Substitutions in a minibinder against a Vibrio LpdD-like protein

The surface this binder covers is a largely helical face of the target, an LpdD-like chaperone-like domain-containing protein from Vibrio, where aromatic and aliphatic side chains lie among polar and charged ones. The 71-residue minibinder meets it with its first helix, its fourth strand and the loop between them. All structures and binding effects described here come from computation, not measurement.

Target sequence: MKYELTTIRDTKITLSVCVAGDDLSLTLYGGEKGHIGAVTLGYAHNGKVNYETLSVPEHKEHFLTRNLIEYVVPQYAKTCVISCGIHWDNITQDEIEQSVQDSIKLVSRYLNDLENTLQ

Starting binder: NEVEDDPDGYKIVVEYFEEDGKKYIEMSLYDKDGKVLKRFKMPADADPVEMKMAMHYLRKKAEEVKAAAAQ

Each candidate carries one or two substitutions in the binder and is compared with the incumbent, the best design so far, from which it is made.

1. The first candidate is M53F/K60R. The binder's helical M53 lies against target Y71, I104, V107, S108 and L111, while K60 forms a salt bridge with target E70. Predicted binding is diminished, and the starting design stays. R60 keeps the bridge; F53 reaches target L68 but leaves S108 and L111. A rigid ring may fit less well than flexible methionine, though either substitution could be responsible.

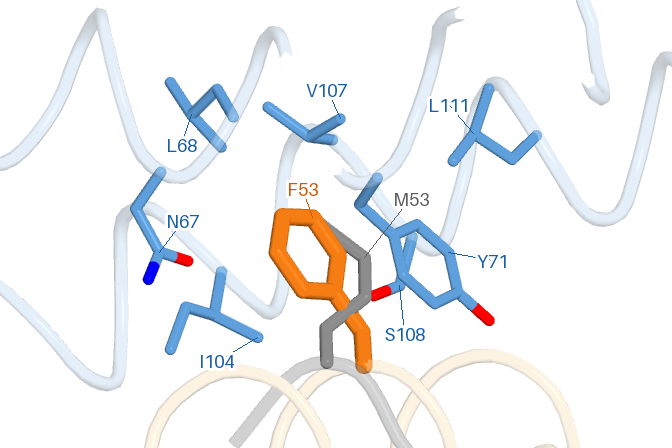
M53F near target Y71, I104, V107 and L111, with the old side chain gray, the new one orange and target residues blue. These views use one predicted model apiece and draw its polar contacts as dashes; the description keeps to bonds found in a majority of the models.

2. A54L enlarges a helix residue that only grazes target I104. As a result, predicted affinity is gained, and this candidate becomes the incumbent. L54 rests against target Q101 and I104, probably filling space that alanine leaves empty and burying more nonpolar surface.

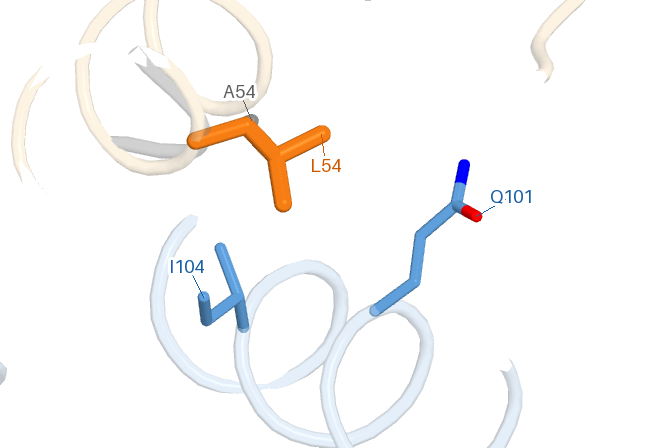
A54L beside target Q101 and I104.

3. K61W/E64F puts aromatic rings farther along the helix. Both old residues touch target F63, and E64 also pairs with target R66. The computed effect on binding is about null, so the incumbent stays. Both rings contact F63, but the salt bridge is gone. Any benefit from them may be small or offset by that loss.

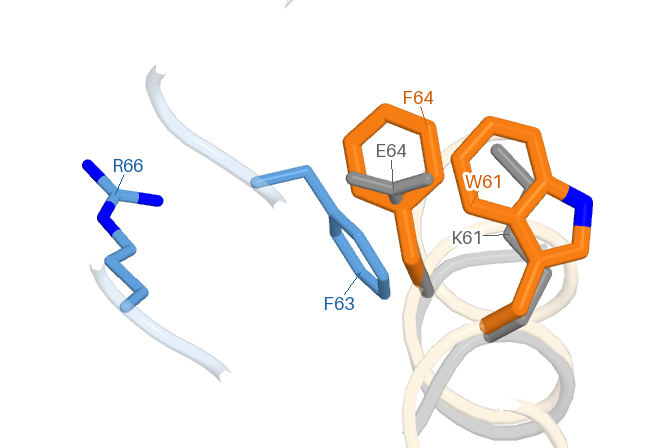
K61W/E64F with target F63 and R66.

4. F40L replaces a strand residue whose ring lies on target E97, V100 and Q101. Toward this target, the prediction is unfavorable. L40 misses V100, and binder L54 loses target Q101. New contacts elsewhere, including a salt bridge from binder K38 to target E97, apparently cannot make up for the missing ring.

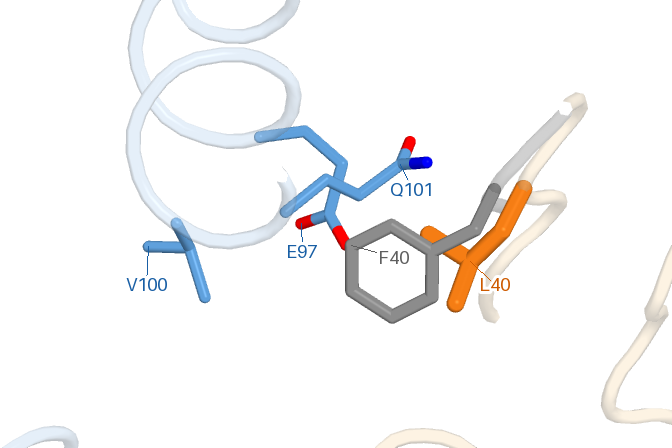
F40L with target E97, V100 and Q101.

5. Here F40W is examined, a larger ring at the same site over target E97, V100 and Q101. Modelled binding is diminished by it. W40 hydrogen-bonds to the backbone of E97 and still touches Q101, but it too misses V100. Shape seems to matter beyond aromatic character, and F40 stays.

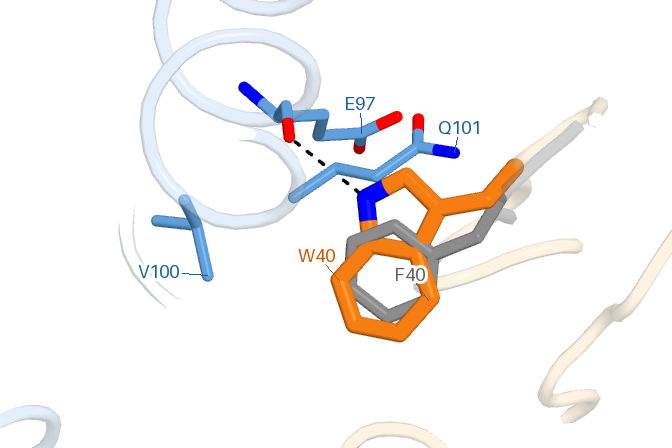
F40W with target E97, V100 and Q101.

6. M42A/K60E trims a strand residue that scarcely reaches target Q101 and reverses the charge of a lysine that touches target F63 and pairs with E70. Predicted affinity is neither gained nor lost, and neither change is kept. E60 now sits near a like charge, while binder H56 gains contact with target E70 and a hydrogen bond to the N67 backbone. The salt bridge appears dispensable, at least with this possible compensation.

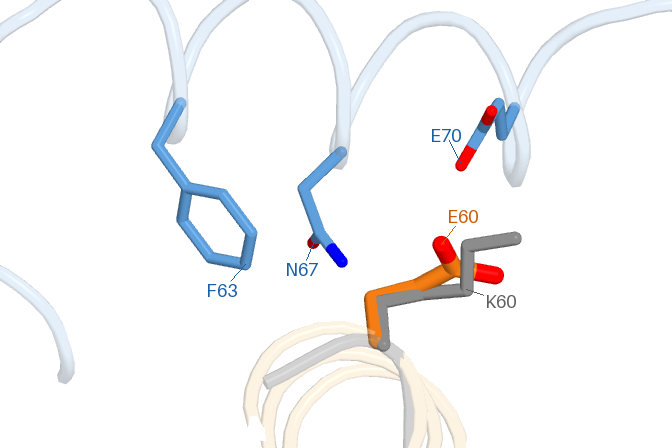
K60E with target F63, N67 and E70.

7. Y57H/K60L alters the helix tyrosine spanning target F63, N67, V100 and I104, along with the lysine paired with target E70. The predicted effect is unfavorable. H57 keeps the same neighbors and hydrogen-bonds to N67; L60 touches N67 and E70 without a salt bridge. Since candidate 6 tolerates losing that bridge, suspicion falls on the smaller, more polar ring, though Y57H is never tested alone.

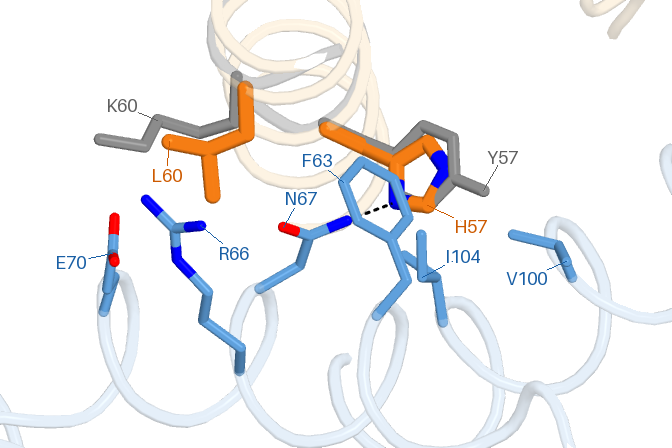
Y57H/K60L among target F63, N67, E70, V100 and I104.

8. M53N puts a short amide where methionine meets target Y71, I104, V107, S108 and L111. The computed verdict is strongly unfavorable. N53 hydrogen-bonds to S108 but loses V107 and L111, and binder D47 loses its hydrogen bond to target N112. Burying an amide among mostly nonpolar neighbors probably costs more in shed water than the new bond returns.

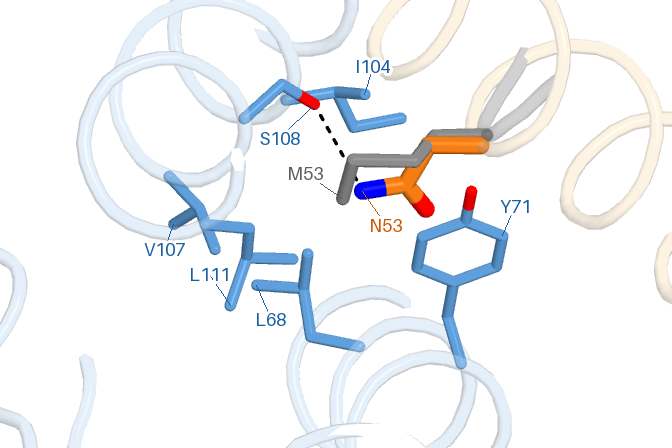
M53N among target Y71, I104, V107, S108 and L111.

9. Next comes F40A/K52L, removing the ring that covers target E97, V100 and Q101 and replacing a helix lysine that leans on target Y71. Predicted binding is greatly diminished. The binder cannot be placed on the target with confidence, so its new contacts are unknown. Losing the ring is a plausible cause given the other F40 results, but K52L may contribute.

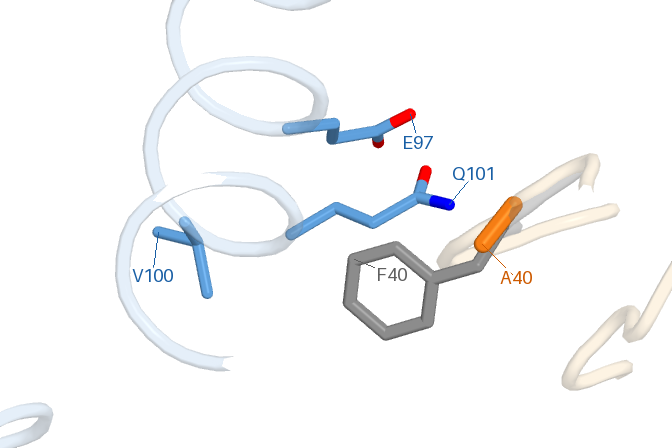
F40A with target E97, V100 and Q101.

10. E64Q neutralizes the helix glutamate that touches target F63 and pairs with R66. In the model, affinity is neither gained nor lost, so E64 stays. Q64 keeps F63 and gives up the salt bridge, while binder H56 gains a hydrogen bond to target E70. As in candidate 3, the pairing with R66 seems to be worth little.

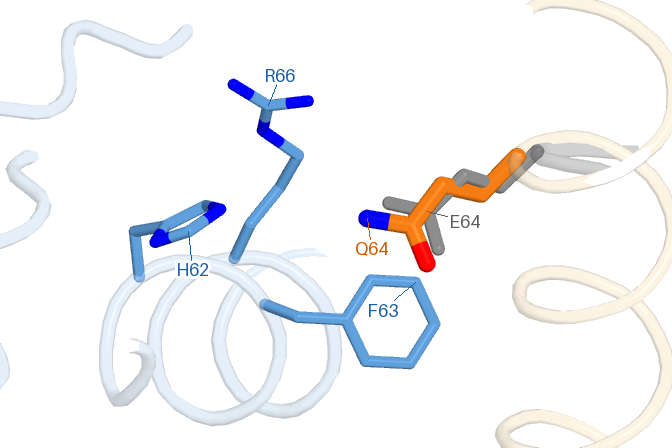
E64Q near target H62, F63 and R66.

11. K41R/E50D preserves both charges. The backbone of strand residue K41 hydrogen-bonds to target Q101, and helix residue E50 rests on target K105. The predicted effect is unfavorable, and the pair is dropped. Both interactions persist, so the contacts do not explain the loss.

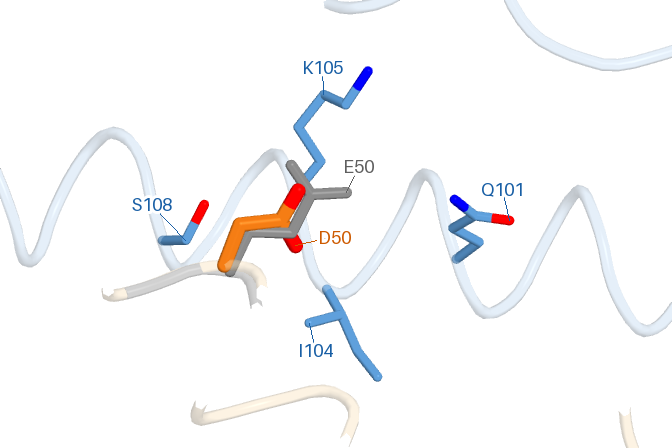
E50D near target Q101, K105 and S108.

12. R39K exchanges basic side chains at a strand position that just brushes target E97. The prediction shows essentially no effect, and the incumbent stays. K39 makes equally little contact, which likely explains the indifference.

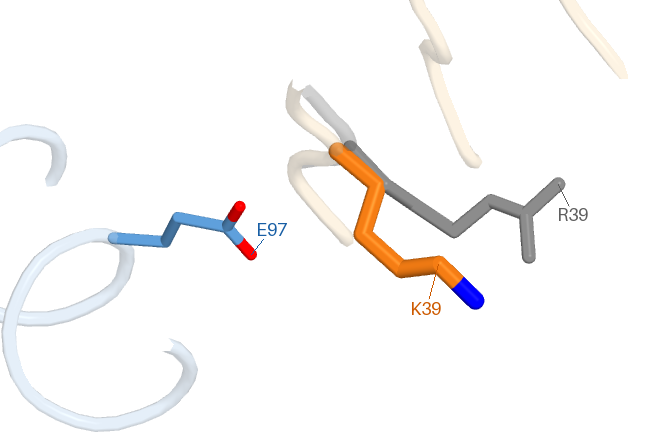
R39K beside target E97.

13. V49Y/L54Y is examined next. In the binder's helix, V49 contacts target S108, L111 and N112, and L54 contacts Q101 and I104. Modelled binding is sharply diminished. Y54 keeps its neighbors, and Y49 reaches target Y76 and hydrogen-bonds to E115. However, binder F40 loses target V100, M53 loses L111, and D47 loses its bond to N112. One or both bulky rings may be nudging the binder out of position.

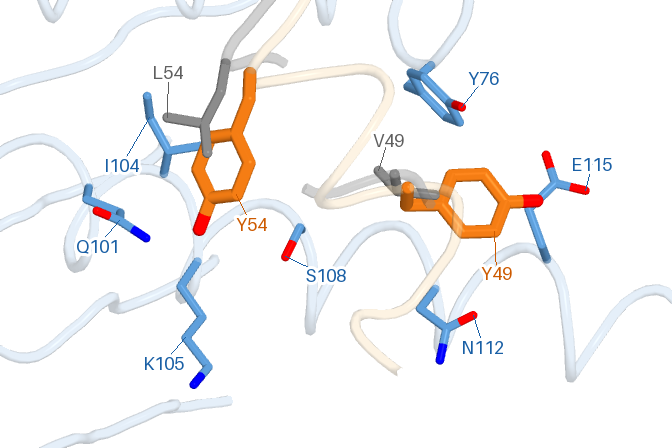
V49Y/L54Y with target Y76, Q101, I104, N112 and E115.

14. D47S shortens the loop residue that hydrogen-bonds to target N112. Expected affinity is neither gained nor lost, so D47 remains. Serine makes the same bond, suggesting that the charge is unnecessary. Binder F40 also slips off target V100, so that contact alone probably does not explain the ring's value.

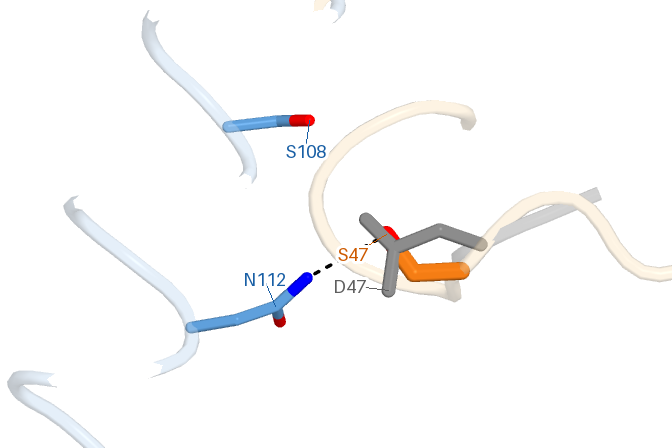
D47S near target S108 and N112.

15. V49I/H56Q changes the helix valine on target S108, L111 and N112 and the histidine on target Y71. The computed effect is favorable, making this the incumbent. I49 adds Y71 to its neighbors, and Q56 keeps Y71 while hydrogen-bonding to the backbone of target N67; binder M53 lets go of L111. Snugger packing, the new bond or both could account for the gain.

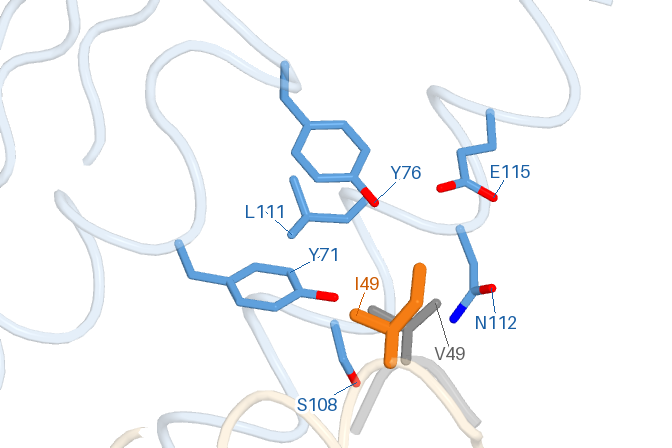
V49I with target Y71, S108, L111 and N112.

16. F40M offers a flexible chain in place of the ring on target E97, V100 and Q101. The prediction is unfavorable. M40 retains only Q101, and a new salt bridge from binder K38 to target E97 does not rescue it. Phenylalanine's flat ring seems to suit this patch better than any replacement tried.

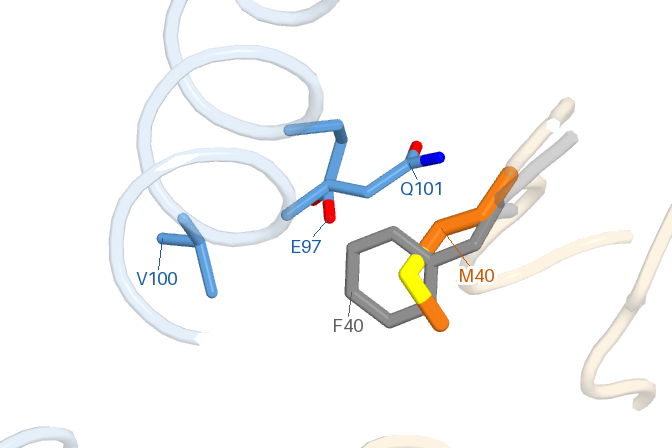
F40M with target E97, V100 and Q101.

17. Here M53L/Q56D is examined. M53 now touches target Y71, I104, V107 and S108, while Q56 touches Y71 and bonds to the N67 backbone. Predicted binding is about unaffected, and the incumbent stays. L53 trades V107 and S108 for target L68, and D56 loses the hydrogen bond. Leucine probably preserves the nonpolar character that asparagine lacks, and the bond from position 56 looks optional, though opposing effects could cancel.

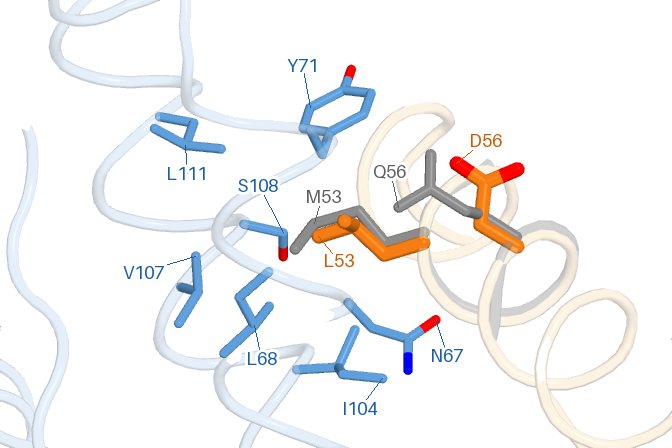
M53L/Q56D with target N67, L68, Y71 and I104.

18. K38V/R39K alters neighboring strand residues: K38 lies on target E97, which R39 hardly reaches. Predicted affinity is gained, and the candidate becomes the incumbent. V38 still contacts E97, and new backbone hydrogen bonds join binder K39 to target E97 and binder L37 to target Q93. Valine favors strand geometry and may settle this edge against the target. R39K alone is neutral in an earlier background, which points to K38V or the combination.

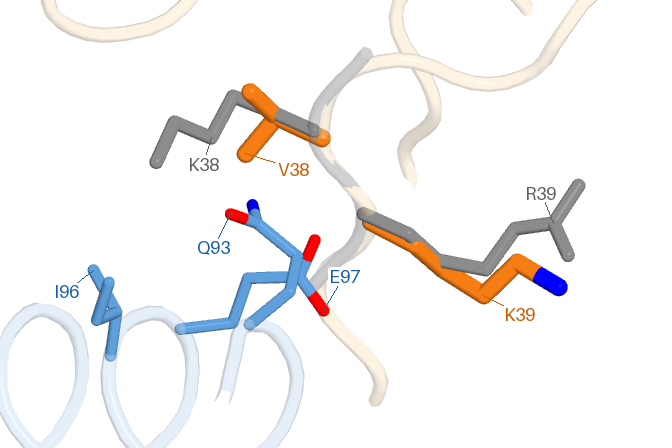
K38V/R39K near target Q93, I96 and E97.

The best design overall carries K38V/R39K/V49I/A54L/H56Q. It is predicted to bind far better than the start, with a confidently modelled interface.

Final binder: NEVEDDPDGYKIVVEYFEEDGKKYIEMSLYDKDGKVLVKFKMPADADPIEMKMLMQYLRKKAEEVKAAAAQ

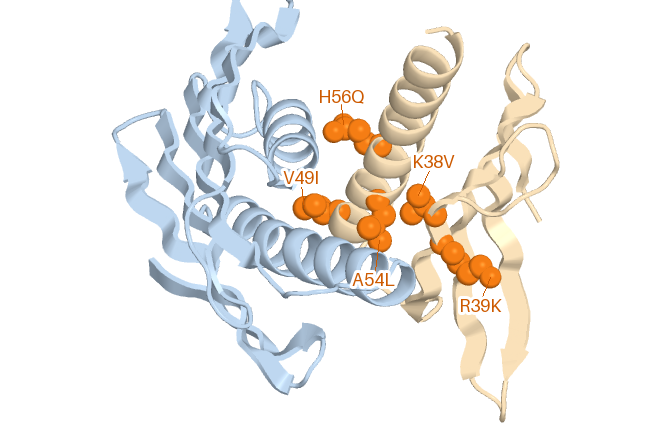
The final complex, with the target pale blue, the binder pale orange and side chains that differ from the start as orange spheres.

The predictions favor a closely fitted nonpolar center. On the binder, that means phenylalanine at 40 over target E97, V100 and Q101; methionine, or perhaps leucine, at 53 against target Y71 and I104; and leucine at 54 against target Q101 and I104. With less certainty, since they are changed only in pairs, they favor isoleucine at 49 near target L111 and tyrosine at 57 between target F63 and I104.

Around that center, the best model has backbone hydrogen bonds from the binder's strand to target Q93, E97 and Q101, with valine at 38, a small hydrogen-bonding residue at 47 for target N112, and glutamine at 56 beside target N67. The charges at binder positions 60 and 64 appear negotiable. The predictions argue against replacing F40, burying a polar side chain at 53, or placing tyrosines at both 49 and 54.